User: The target is bacterial peptide methionine sulfoxide reductase MsrB.

Target: MTRAFLFAAALLAALPAAAQTTAKRSDADLRRALTPLQYEVTQHAATETPFRNAFWDNHRAGIYVDIVSGEPLFSSLDKFDSGTGWPSFTRPLEPTNIKQNVDRELGMVRTEVRSTHANSHLGHLFDDGPAPTGLRYCINSASLRFVPVDSLQALGYGKYAAAFKAKR

Starting nanobody, numbered sequentially: EVQLVESGGGLVQAGGSLRLFCAASGFTISDDAIAWLRQAPGKRREWVALILPDGSTIYADSVKDRFTISRDNAKNTVSLQMNSLKPEDTAIYFCARIFEGQGFLWGQGTQVTVSS

The predicted pose of the binder on its target:
Amino acid sequence: MTRAFLFAAALLAALPAAAQTTAKRSDADLRRALTPLQYEVTQHAATETPFRNAFWDNHRAGIYVDIVSGEPLFSSLDKFDSGTGWPSFTRPLEPTNIKQNVDRELGMVRTEVRSTHANSHLGHLFDDGPAPTGLRYCINSASLRFVPVDSLQALGYGKYAAAFKAKR
Amino acid sequence: EVQLVESGGGLVQAGGSLRLFCAASGFTISDDAIAWLRQAPGKRREWVALILPDGSTIYADSVKDRFTISRDNAKNTVSLQMNSLKPEDTAIYFCARIFEGQGFLWGQGTQVTVSS
């Protein structure tokens, strides 16, 4: 009597983390995955405190991805010091991952920016930015995860690594 | 019209003190966050201090314990008391209004020069 132990390695490949989802996540999942601040900013359009957030003064090379979906949004190559106390960018890394809502309230034109796949509130768009675009994407750090250049390949963002080699 | 006007800049000896003022018109200064920023020649603009609508204050490490931000609601002003001034505090100082929707407005600035 020989019972062969077949380890059916159900290589259910490690769940590809929430970093690659295009599906809408449940509110319960978001509350578990996000800090209270990240949840309020991304889901309820709260604005974090200026000069007291993770990335307003981050000068490290890398990219910024949506905290919910991991979709790439901005690059450090487009980041500038706006003086506003929030991380600021002249253009998106992936324009198709950014969507805009234009509102006119109290005599002001406001342009909200959101991520396309996660529909996270990111921040606002202004036309007072520097050359070459003249644009300022003013973004809440709580909507972002930073991927340093040395981690791009390992975290599935290897397609962006070449731009940093050209920028020595 | 909504404006911020800085005043109180000037020349001061190292170790001295100076008080800057930021006067608001066209809005109630206690409704918004007010920041002080500075820019020295050849350097990027640097945040100095913040006062929130609830009156709480936050300081950059480089000025903590030397500078004090405060608000006078009756005069619709914010001030920056700068003590123990150093040559590296030499800069143009700006106040900035930070309001709903990440709105941002700053004034023309006032020069502070600290001689050794």

All structures and binding outcomes here are computed, not measured. How does a candidate with I58L and I98P fare?

Model: It shows a large predicted loss. In the starting parent, Ile58 in CDR2 touches target Arg52, and Ile98 in CDR3 lies against target Pro50 and Trp86. The candidate cannot be placed reliably. Proline may distort CDR3, but the two effects cannot be separated.

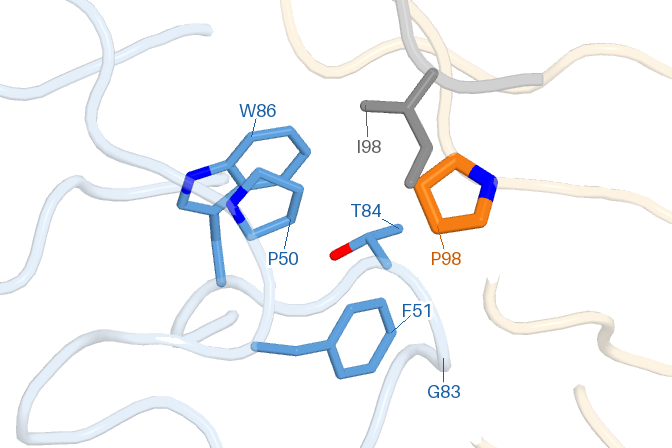
I98P near target Pro50, Phe51 and Trp86, with the old side chain gray, the new one orange and target residues blue. Only one of the repeated predictions is pictured each time, with dashes for its possible hydrogen bonds; the discussion ignores those that don't recur across predictions.

User: What about L50G in CDR2?

Model: This candidate is more likely to bind, by the model, and becomes the parent. Binder Leu50 only grazes target Thr49 and Pro50, and glycine makes no lasting contact, but the nanobody shifts. Its Asp54 gains a salt bridge and its Ser56 a hydrogen bond to target Arg52, which binder Ile58 leaves. Framework Arg44 trades a salt bridge with target Asp81 for contact with target Pro130. Removing bulk may let CDR2 settle more favorably.

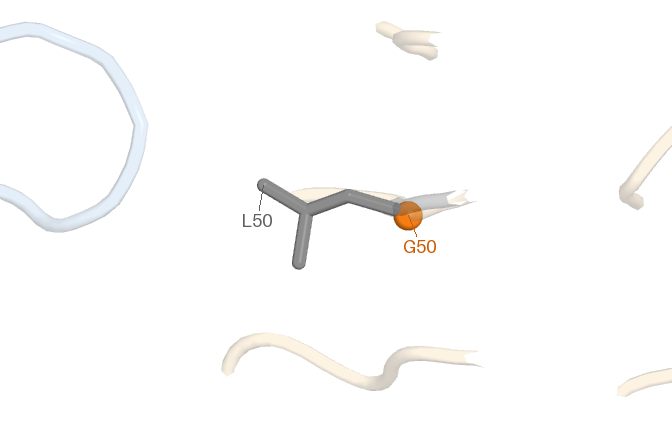
L50G, with the old binder laid onto the new pose.

User: And A33G with L52V?

Model: The predicted loss is large. Binder Leu52 touches target Phe51 and Arg52, while the shorter valine reaches only Phe51. In CDR1, glycine gives up Ala33's faint contact with target Pro50. Trimming both may leave this patch loosely packed.

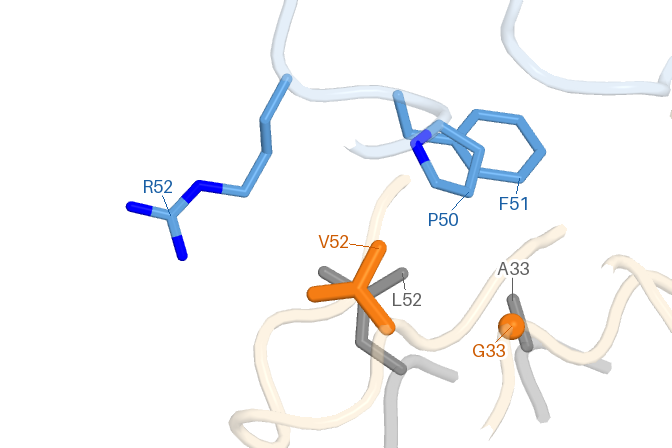
L52V and A33G beside target Pro50, Phe51 and Arg52.

User: What does Q102F do in CDR3?

Model: It makes binding less likely, by the model. Binder Gln102 sits against target Thr47, Trp86 and Cys138, hydrogen bonding to the His124 side chain and the backbones of His124 and Cys138. Phenylalanine touches more of the target, including Phe126 and Ile139, but its ring cannot make those bonds, which appear to matter more.

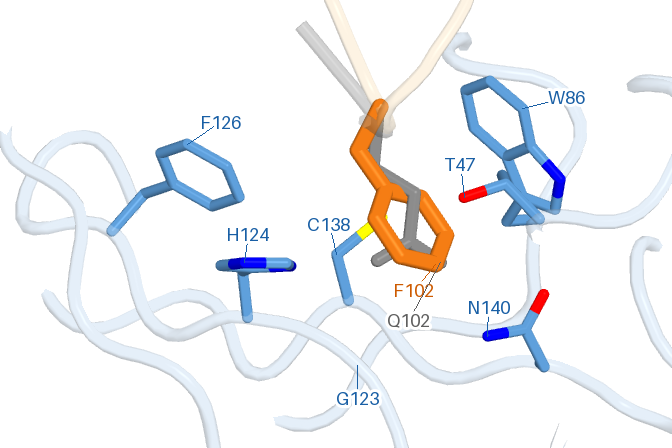
Q102F among target Thr47, Trp86, His124 and Cys138.

User: How about I98H?

Model: That brings a large predicted loss. Histidine keeps isoleucine's contacts with target Pro50, Phe51, Thr84 and Trp86, even adding a hydrogen bond to the Thr84 backbone. The contacts alone don't explain the result; perhaps a polar ring suits this largely hydrophobic patch poorly.

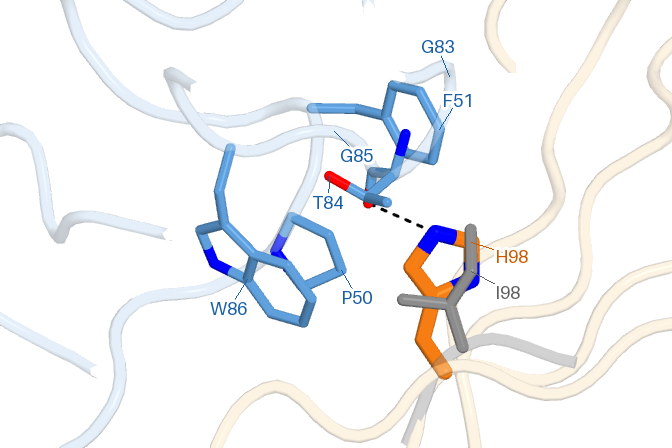
I98H with target Pro50, Phe51, Thr84 and Trp86.

User: What happens with F99S?

Model: Binding becomes much less likely, by the model. Phe99 in CDR3 rests on target Met108, and with serine no dependable pose emerges. The aromatic ring may support the loop's shape as well as touching the target.

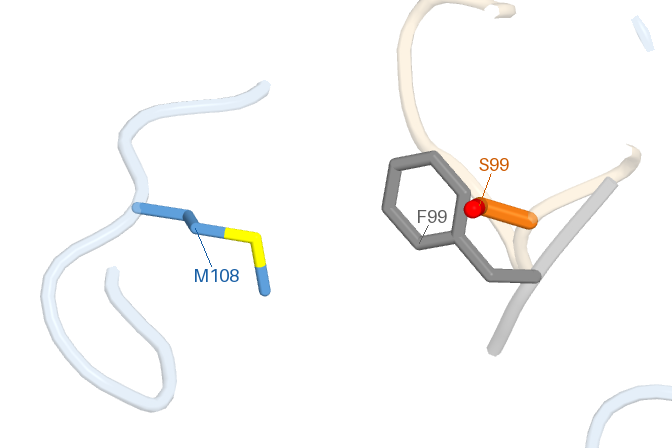
F99S near target Met108.

User: And A33W together with E100Q?

Model: A large predicted loss follows. Binder Trp33 spreads over target Thr49, Pro50 and Phe51, where alanine hardly reaches. In CDR3, Glu100 leans on target Leu106, which glutamine only brushes. Tryptophan may crowd the interface, or the lost charge may matter.

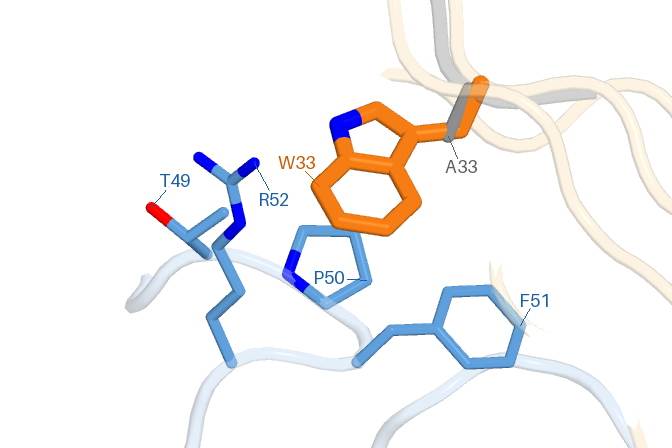
A33W beside target Thr49, Pro50 and Phe51.

User: What about I98E with E100G?

Model: The model rates this candidate far less likely to bind. Its placement is uncertain, so nothing can be said about new contacts. Glutamate at binder position 98 would bring charge to the hydrophobic patch around target Trp86, and Gly100 lacks the side chain that meets target Leu106. Either could be costly.

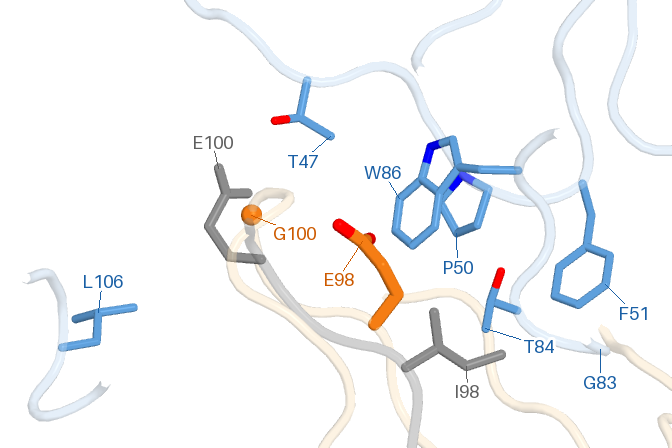
I98E and E100G near target Phe51, Trp86 and Leu106.

User: How does I98P fare with Q102M?

Model: The pair gives a large predicted loss. Binder Pro98 touches the same target residues as isoleucine. Binder Met102 packs more widely and gains a backbone hydrogen bond to target Arg136, but loses glutamine's bonds to target His124 and Cys138. Those missing bonds, or proline's restricted backbone, may be responsible.

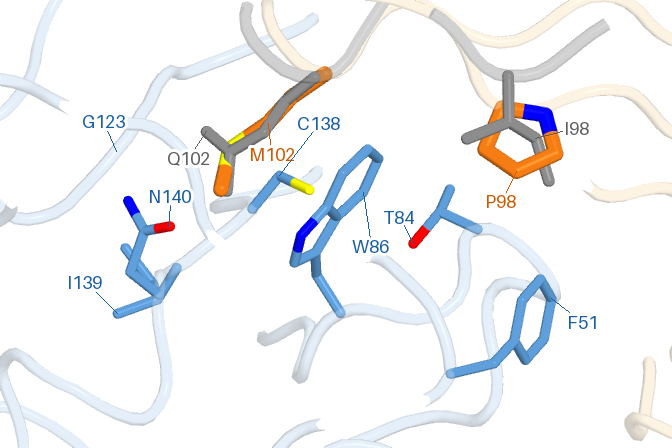
Q102M and I98P among target Phe51, Trp86 and Cys138.

User: And I98P with Q102F?

Model: Again the predicted loss is large. No trustworthy pose is available to compare with the parent's Ile98 packing and Gln102 hydrogen bonds. Q102F alone costs less, suggesting that proline adds harm.

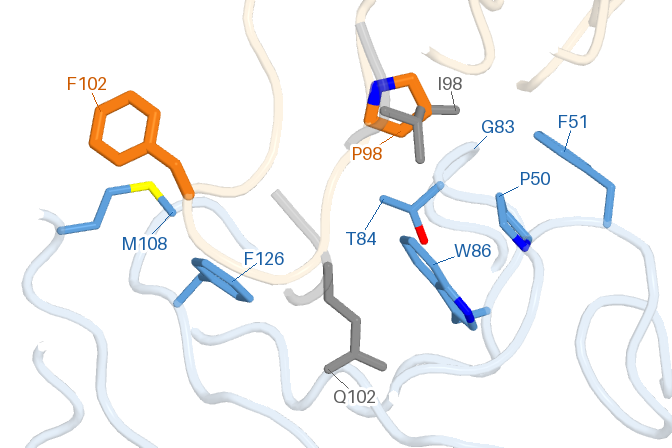
Q102F and I98P laid onto the parent's pose, near target Phe51, Trp86 and Phe126.

User: What do L52F and G101D do?

Model: They leave the nanobody less likely to bind, by the model. Binder Phe52 adds target Pro50 to leucine's contacts. In CDR3, Gly101's backbone bond to target Arg110 gives way to an aspartate salt bridge with it and a backbone bond to target His124. Contacts with target Pro130 and Met108 disappear elsewhere, but no clear cause stands out.

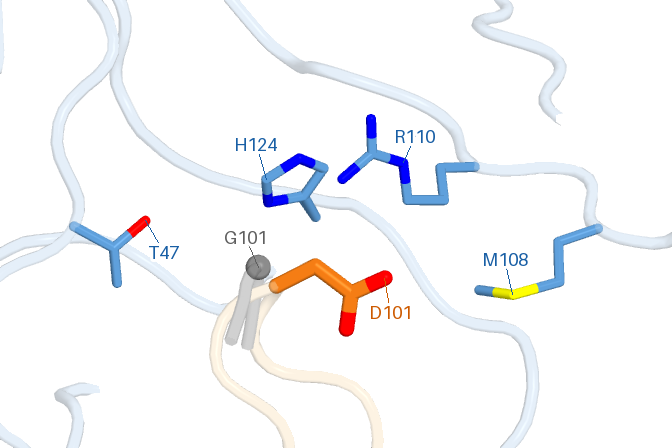
G101D beside target Met108, Arg110 and His124.

User: What about I58L with G101Y?

Model: This is a predicted gain, and both mutations join L50G in the parent. Binder Leu58 touches target Phe51, as isoleucine does. Binder Tyr101 lies against target Arg110 and His124, and its backbone hydrogen bond moves from Arg110 to His124. An aromatic ring suits those flat side chains and may explain the gain, though neither mutation is tested alone. Binder Phe99 loses target Met108, so that contact seems dispensable.

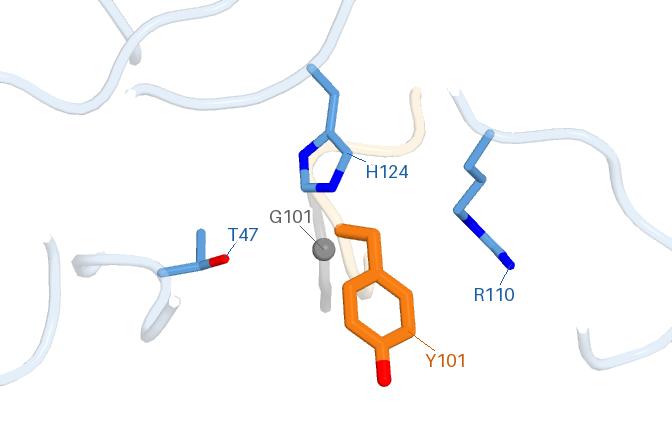
G101Y with target Thr47, Arg110 and His124.

User: And L58W?

Model: Predicted binding is essentially unchanged, so the parent keeps Leu58. Tryptophan reaches beyond target Phe51 to Arg52 and Trp56. There seems to be room for bulk here, but no reward for it.

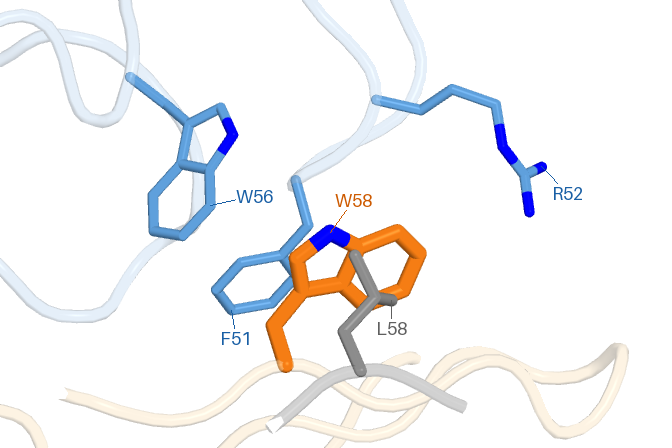
L58W near target Phe51, Arg52 and Trp56.

User: What does E100G do alone?

Model: It produces a predicted loss. Binder Glu100 only skims target Arg110, while glycine forms a backbone hydrogen bond to it. That doesn't account for the outcome; glycine may loosen CDR3 or remove a longer-range attraction to the arginine.

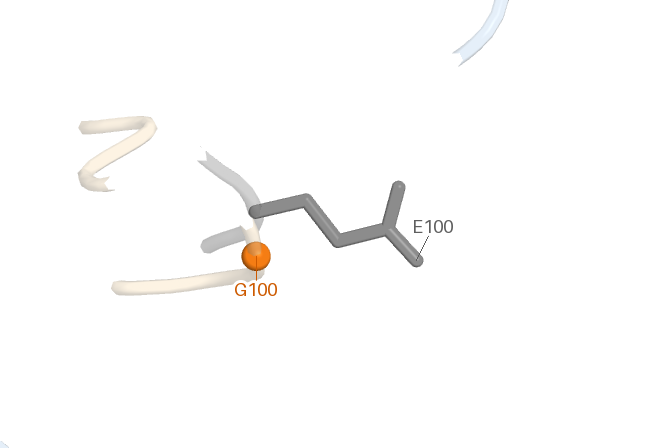
E100G in the binder.

User: How about A35L in CDR1?

Model: By the model, it is much less likely to bind. Binder Ala35 lightly touches target Phe51 and Gly83. Leucine presses on Phe51, while binder Ile98 loses that residue and binder Gln102 loses its bond to the target Cys138 backbone. The added bulk seems to disturb CDR3's fit.

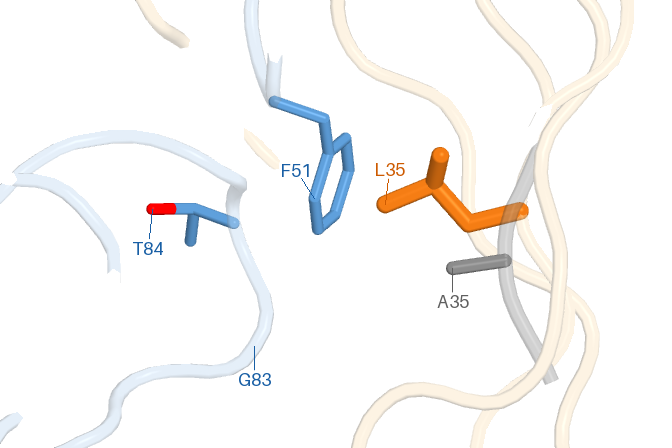
A35L beside target Phe51, Gly83 and Thr84.

User: And D54N?

Model: The result is a large predicted loss. Binder Asp54 forms a salt bridge with target Arg52, whereas neutral asparagine holds no stable contact. Hydrogen bonds from binder Ser56 to target Arg52 and binder Tyr101 to target His124 also vanish. Since the side chains are similar in size, the charge probably anchors CDR2.

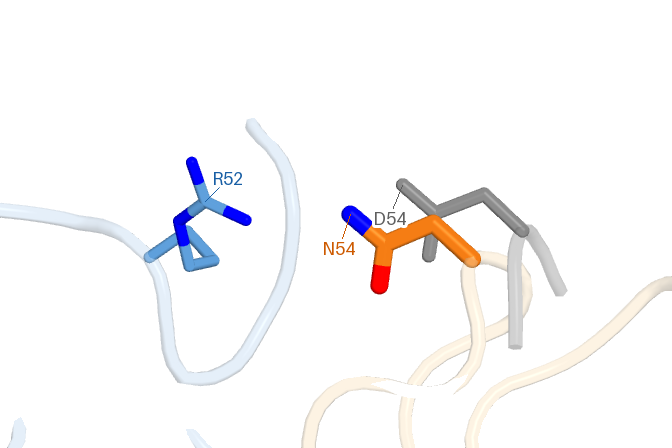
D54N near target Arg52.

User: Which design comes out best overall?

Model: The one carrying L50G, I58L and G101Y, which the model finds far more likely to bind than the start, with a confidently predicted interface.

Final sequence: EVQLVESGGGLVQAGGSLRLFCAASGFTISDDAIAWLRQAPGKRREWVAGILPDGSTLYADSVKDRFTISRDNAKNTVSLQMNSLKPEDTAIYFCARIFEYQGFLWGQGTQVTVSS

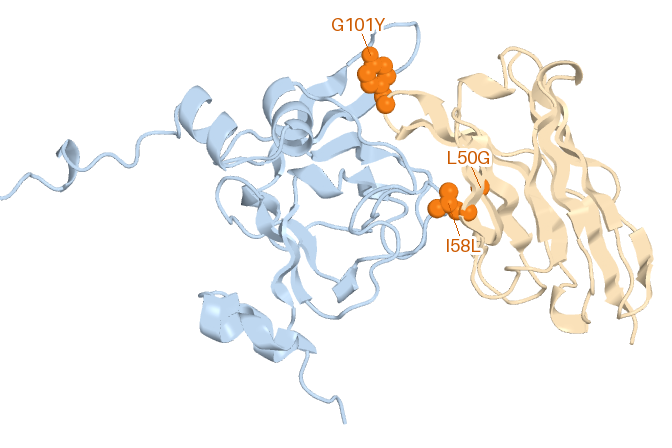
The final complex, with the target pale blue, the binder pale orange and side chains that differ from the start as orange spheres.

User: What does this target want from a binder?

Model: In CDR3, the predictions favor hydrophobic Ile98 against target Pro50, Phe51 and Trp86, the Gln102 amide bonding to target His124 and Cys138, and probably aromatic Tyr101 against target Arg110. In CDR2, they favor acidic Asp54, hydrogen-bonding Ser56 and nonpolar Leu52 around target Arg52, with glycine at binder position 50. Binder position 58 accepts leucine or tryptophan. The binder's Leu37, Trp47 and Phe104 also pack around target Gly83, though no candidate tests them.

The predictions argue against bulk at binder position 35, neutralizing Asp54, polar residues or proline at 98, stripping the side chains of Phe99 or Glu100, and trading Gln102's hydrogen bonds for more hydrophobic contact.